The target is a bacterial DUF2188 domain-containing protein, or possibly one domain of it: MVSDAVELFVLRNGDRWTVMSDGIVRGRFDYKIDAEEAAIRMAKGARAKGRPSGVMSPDGGSQMRQVWPN

Its site is a largely hydrophobic patch of beta strands, bordered by charged residues and loops. The starting binder is an antibody Fv: VH: QVQLQESGPGLVKPSETLSLTCAVSGYSISRMLFAGWIRQPPGKGLEWIGSILLTGSTYYNPSLKSRVTISVDTSKNQFSLKLSSVTAADTAVYYCAGQYLDQPFVINWGQGTLVTVSS VL: QSVLTQPPSVSAAPGQKVTISCSGSSSNIGRFVISWYQQLPGTAPKLLIYDNNKRPSGIPDRFSGSKSGTSATLGITGLQTGDEADYYCGTLNLIVPGVFGGGTKLEIK

In silico complex, binder last:
Amino acid sequence: MVSDAVELFVLRNGDRWTVMSDGIVRGRFDYKIDAEEAAIRMAKGARAKGRPSGVMSPDGGSQMRQVWPN
Amino acid sequence: QVQLQESGPGLVKPSETLSLTCAVSGYSISRMLFAGWIRQPPGKGLEWIGSILLTGSTYYNPSLKSRVTISVDTSKNQFSLKLSSVTAADTAVYYCAGQYLDQPFVINWGQGTLVTVSS
Amino acid sequence: QSVLTQPPSVSAAPGQKVTISCSGSSSNIGRFVISWYQQLPGTAPKLLIYDNNKRPSGIPDRFSGSKSGTSATLGITGLQTGDEADYYCGTLNLIVPGVFGGGTKLEIK
Repeated sequence: MVSDAVELFVLRNGDRWTVMSDGIVRGRFDYKIDAEEAAIRMAKGARAKGRPSGVMSPDGGSQMRQVWPN
Repeated sequence: QVQLQESGPGLVKPSETLSLTCAVSGYSISRMLFAGWIRQPPGKGLEWIGSILLTGSTYYNPSLKSRVTISVDTSKNQFSLKLSSVTAADTAVYYCAGQYLDQPFVINWGQGTLVTVSS
Repeated sequence: QSVLTQPPSVSAAPGQKVTISCSGSSSNIGRFVISWYQQLPGTAPKLLIYDNNKRPSGIPDRFSGSKSGTSATLGITGLQTGDEADYYCGTLNLIVPGVFGGGTKLEIK
């Protein structure tokens, strides 16, 4: 493994939202904001265990941005 | 419509570097989550080579890792594959693949290009 | 080394149905969502099923997918001669390296 960073992605999946890291679905949500909250909790949990982490989420356009840390 | 198209030499000599480019049209490569390469030897199955994410993270097939470089040129809206020290075992159809943010679970494939490694 | 196992071939008559299996392990099918691809002769693979059981736009509902434990299945009903192709399961997804099954040749007799 070349990085121990945890990269969490909030991704649209049809009419729902999916949190994904390392190719694994971590959660499925009806709303983007709930997915973002869950992803941020996971990222904070990773940092508590000493791993760098962040959350990427789309900004309403077709562009991903880091929403945590902000 | 968004399209991916491979280009590069169809014939490469053993020990040389295989170099391919994937041109993306109809979409900015800077908005792609995933850009990567898959290959298929004639008559055989699909083999993932590697990928690069918009975060800059790269993932390479462990069996190829020491020989593979994937890079992105956003000014040309292209990404590329270099595979060094090729042998006849590297003869395959090479596909580029990408994933767009508006349909993030749909993987789009190029048409494929045959590269033959022969002296 | 992760291996996804598919039957080498299946066959059926037009109008019939088939299933194509993809067997793996807890380290691949058990962890990752599964996609299915159709490869017509001389063409690039085309996505049929993603996220285990979802169809992209333009894929008719006679194609279906499922996953249970360490196994995944592609179902095709109302077989047409144009369905003659190779079919691959795979864990290739958004973020990390994937693996493909060996492929299944579907013959329409």

Binder residues carry H: for the heavy chain or L: for the light, numbered sequentially along each, and target residues have no prefix. Initially, the heavy chain covers F9, L11, M20 and M64 and hydrogen bonds to E7, while the light chain lies along D22, G23 and I24. Every structure and binding effect here is a model's prediction, not an experimental finding. Each candidate is compared with the template, the best design so far.

Would L to T at position H:54, with Y to F at H:59, make the binder better?

Prediction: Probably not; it looks far worse. In the template's CDR-H2, H:L54 rests on M64 and H:Y59 only grazes E7. The replacements shorten a hydrophobic side chain and remove a hydroxyl, but no reliable pose emerges to show which matters.

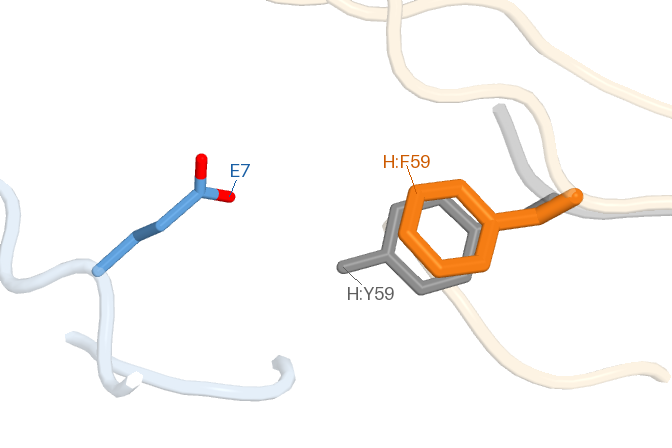
Y to F at H:59 near E7, overlaid on the template's pose, with the old side chain gray, the new orange and target residues blue. Each close-up shows one of several predicted models, with close polar atoms joined by dashes; the text goes by what most predictions agree on, which may be fewer bonds.

With T to F at H:55 and F to N at H:105, does the candidate retain, exceed or fall short of the template's binding?

Prediction: It falls far short. H:T55 hydrogen bonds to E7 and touches F9, while H:F105 in CDR-H3 lies against L11, N13, T18 and M20. Losing either the hydroxyl or the ring could be costly, and the candidate cannot be placed with confidence.

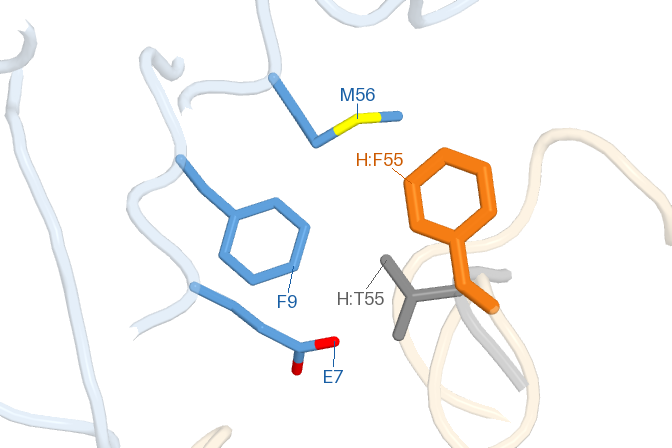
T to F at H:55, overlaid on the template's pose, with E7, F9 and M56.

Does R to K at L:31 favour or disfavour binding?

Prediction: It strongly disfavours binding. L:R31 in CDR-L1 leans on I24, and with lysine the pose becomes uncertain. The charge is preserved, so arginine's reach or flat end may matter, though this contact hardly explains so large an effect.

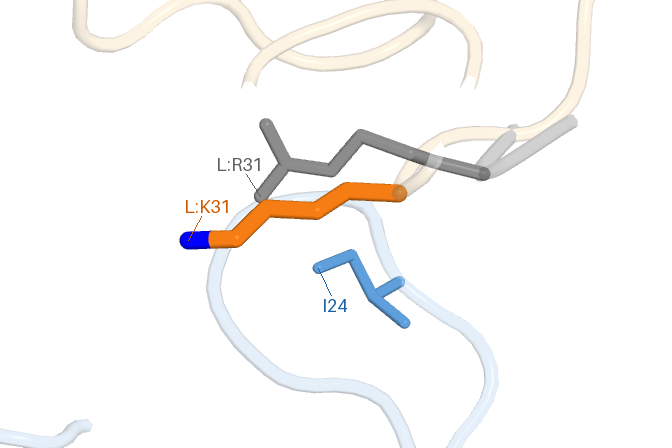
R to K at L:31 beside I24.

Would P to H at H:104, together with I to K at L:95, improve the binder?

Prediction: Probably, yes. The proline touches L11 and R12; in a shifted pose, histidine meets L11 and N13 and hydrogen bonds to T18. In CDR-L3, lysine trades isoleucine's contact with G23 for a salt bridge to D22 and a hydrogen bond to the A5 backbone. H:Y59 also gains a bond to E7. Both replacements plausibly suit the patch's polar border, and both enter the template.

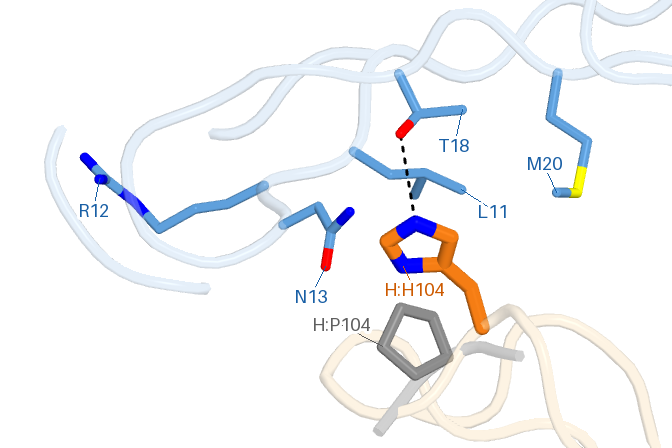
P to H at H:104, the old binder overlaid on the new pose, with L11, R12, N13, T18 and M20.

With L to V at H:101 and Q to N at H:103, is the template's binding retained, exceeded or reduced?

Prediction: It is exceeded. Valine keeps leucine's contact with M64, and neither residue at H:103 steadily touches the target. Elsewhere, H:L33 regains L11, H:L54 reaches M56, and L:V33 forms a backbone hydrogen bond with G23. The shorter side chains may let the loops settle closer, although their effects cannot be separated. Both are carried forward.

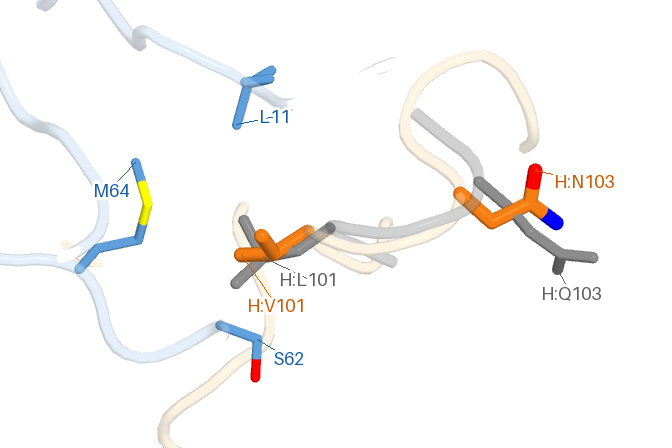
L to V at H:101 and Q to N at H:103, with L11, S62 and M64.

Is binding favoured or disfavoured by L to F at H:33?

Prediction: It is heavily disfavoured. This CDR-H1 position touches F9 and L11 with either side chain, but with phenylalanine, H:L54 loses F9 and H:L53 loses E7. The larger ring probably displaces its neighbours from a spot that leucine already fills.

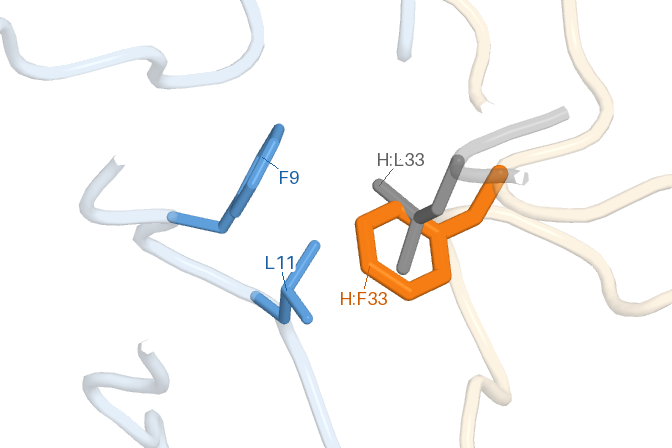
L to F at H:33 against F9 and L11.

Would Y to F at H:59 and F to V at L:32 make a better binder?

Prediction: Probably not; it looks worse. Without its hydroxyl, H:59 gives up the hydrogen bond to E7 and rests on S3. Valine at L:32 still reaches I24, but L:V33 loses V25 and L:L92 loses M20. Either the missing bond or the thinner light-chain packing could be responsible.

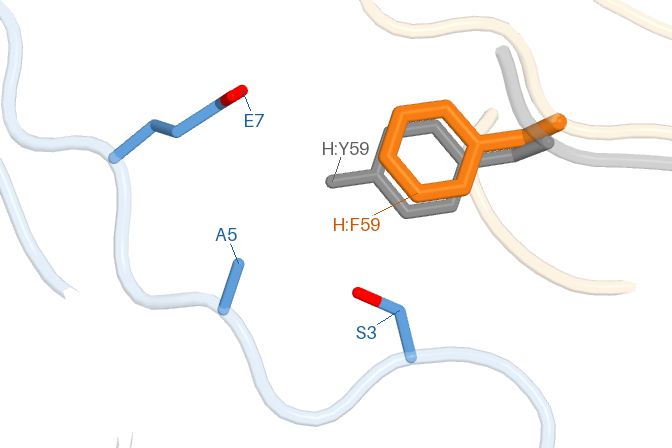
Y to F at H:59, with S3, A5 and E7.

Does a candidate with R to H at H:31 and R to A at L:31 match, exceed or fall short of the template?

Prediction: It falls well short. H:R31 hydrogen bonds to S62, whereas histidine only touches Q63. L:A31 leaves I24 and bonds through its backbone to N13 and R28 as the pose shifts. Removing L:R31 should ease repulsion from R26, but any relief seems outweighed, perhaps because H:Y59 loses E7 and H:H104 loses L11.

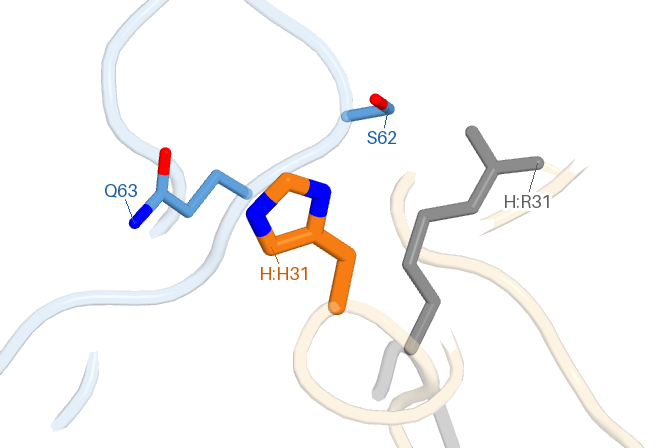
R to H at H:31, with S62 and Q63.

Do Y to F at H:60 and F to S at H:105 favour or disfavour binding?

Prediction: They strongly disfavour it. H:F105 now covers M20 and V25, and serine makes no lasting contact. H:60 stays clear of the target in both forms, so uncovering those hydrophobic residues is the likelier cause, though it is not tested alone.

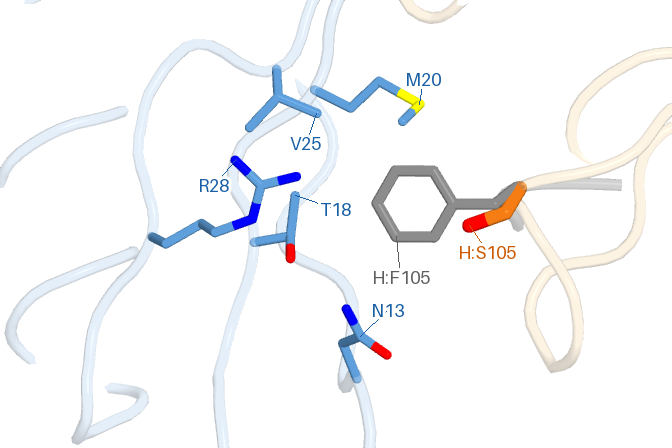
F to S at H:105, with N13, T18, M20, V25 and R28.

Would T to P at H:55 improve the binder?

Prediction: Probably not; it looks much worse. Threonine sits against E7, F9 and M56, and proline holds none of them. Next door, H:L54 loses F9 and M56 too. Proline restricts the backbone and cannot donate a hydrogen bond, so it may distort CDR-H2.

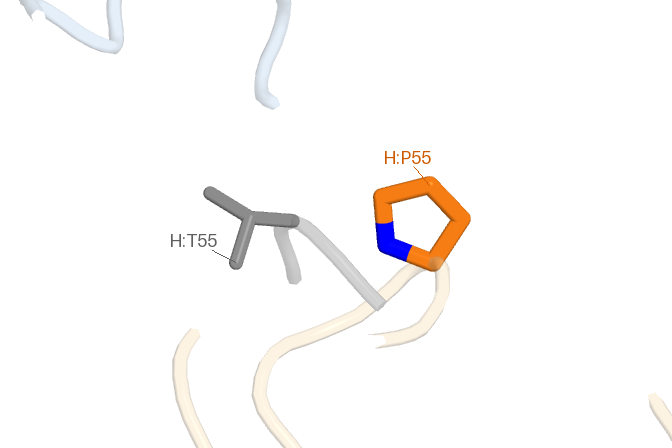
T to P at H:55, the old binder overlaid on the new pose, with no target residue close enough to draw.

With S to P at H:57 and F to I at H:105, does binding hold, rise or fall?

Prediction: It falls sharply. H:S57 donates a hydrogen bond to E7, which proline cannot do. Isoleucine remains hydrophobic but may not span M20 and V25 as the ring does. With no dependable pose, both explanations stay open.

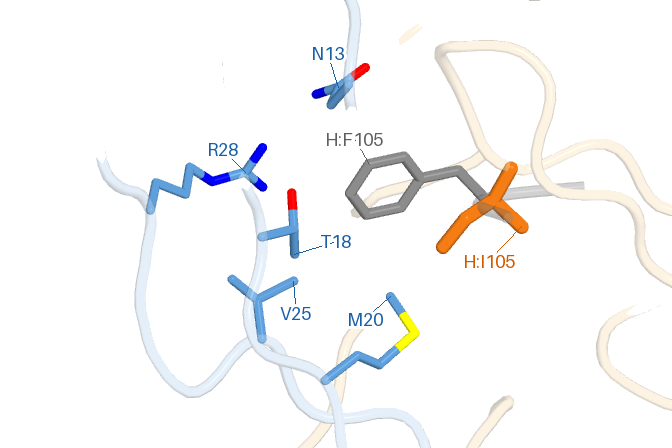
F to I at H:105, overlaid on the template's pose, with N13, T18, M20, V25 and R28.

Does H to P at H:104 favour or disfavour binding?

Prediction: It disfavours binding. Histidine touches L11 and N13, while the restored proline keeps only L11. This suggests that histidine contributes in its own right, perhaps by joining the hydrophobic patch to its polar edge.

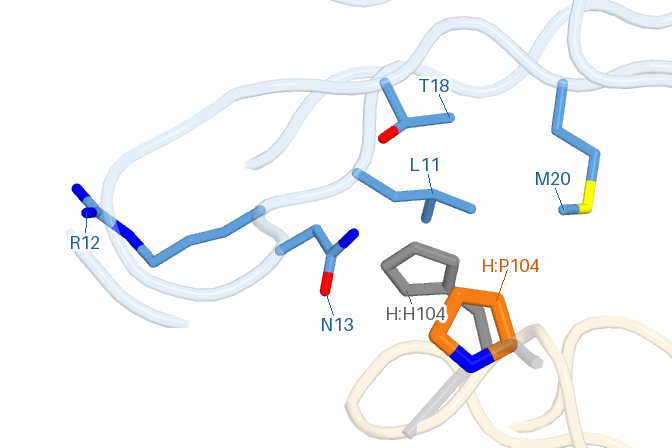
H to P at H:104, with L11, R12, N13, T18 and M20.

Would L to S at H:53 make the binder better?

Prediction: Probably, yes. Leucine presses on E7 and F9, whereas serine hydrogen bonds to E7. H:F34 now reaches F9, although H:T55 loses F9 and H:S57 loses its bond to E7. A small hydroxyl-bearing side chain probably suits the carboxylate better than a bulky hydrocarbon does. Serine joins the template.

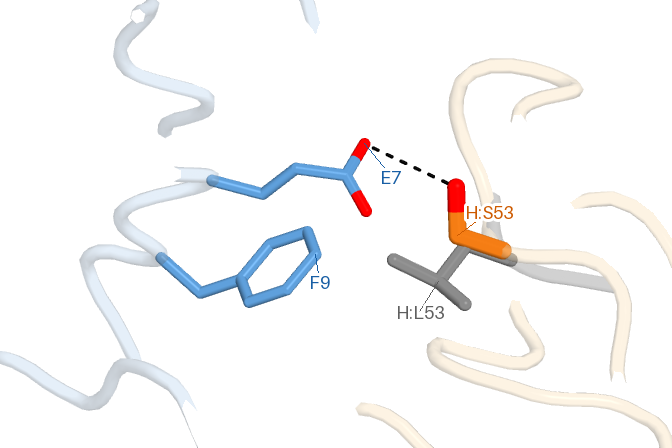
L to S at H:53, with E7 and F9.

With L to F at H:33 and H to P at H:104, does the candidate retain, exceed or fall short of the template's binding?

Prediction: It falls far short. Phenylalanine adds M20 to the contacts with F9 and L11, and proline touches R12 as well as L11 and N13. However, H:L54 again loses F9, and L:K95 loses its bond to the A5 backbone. Extra local contact apparently comes at the expense of the overall fit.

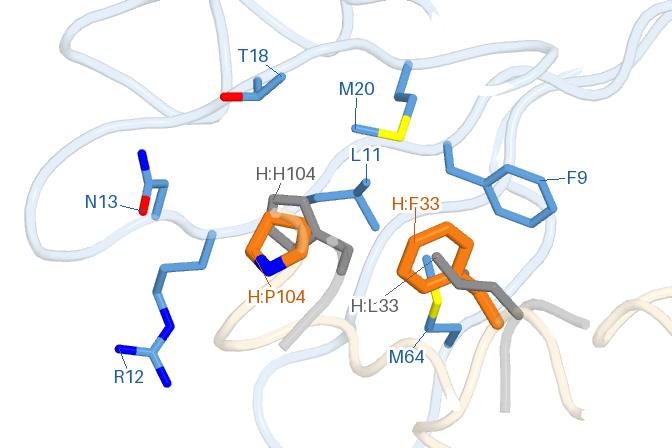
L to F at H:33 and H to P at H:104, with F9, L11, R12, N13, T18, M20 and M64.

Now that H:53 is serine, does H to P at H:104 alone favour or disfavour binding?

Prediction: It strongly disfavours binding. Proline keeps L11 but loses N13, while H:F34 comes off F9 and L:L92 off G23. Those contacts arrived with H:S53, so they may depend on histidine as well.

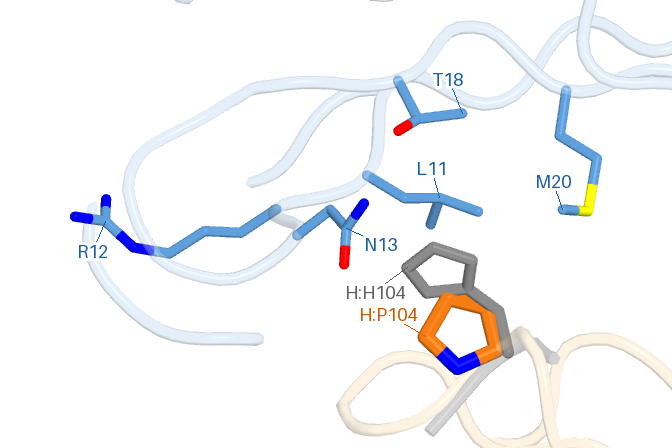
H to P at H:104, shown with L11, R12, N13, T18 and M20.

The best design overall carries H:S53, H:V101, H:N103, H:H104 and L:K95. It has a confidently modelled interface and is predicted to bind far better than the start: VH: QVQLQESGPGLVKPSETLSLTCAVSGYSISRMLFAGWIRQPPGKGLEWIGSISLTGSTYYNPSLKSRVTISVDTSKNQFSLKLSSVTAADTAVYYCAGQYVDNHFVINWGQGTLVTVSS VL: QSVLTQPPSVSAAPGQKVTISCSGSSSNIGRFVISWYQQLPGTAPKLLIYDNNKRPSGIPDRFSGSKSGTSATLGITGLQTGDEADYYCGTLNLKVPGVFGGGTKLEIK

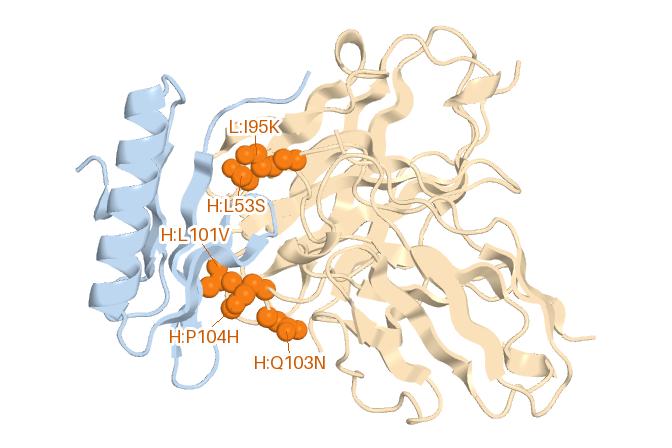
The final complex, with the target pale blue, the binder pale orange and side chains that differ from the start as orange spheres.

What does this target want from a binder? The predictions favour well-fitted hydrophobic cover: leucine at H:33 on F9 and L11, H:F34 on F9, H:L54 across F9, M56 and M64, and H:V101 on M64. H:F105 covers M20 and V25, and L:F32 covers I24, though neither is replaced alone.

At the border, they favour polar partners: hydroxyls at H:53, H:55 and H:59 around E7, histidine at H:104 beside L11 and N13, and H:R31 against S62. Lysine at L:95 pairs with D22, although its benefit is never isolated. They weigh against a bulky ring at H:33, proline at H:55 or H:104, and lysine in place of L:R31, even though that arginine sits near the like charge of R26.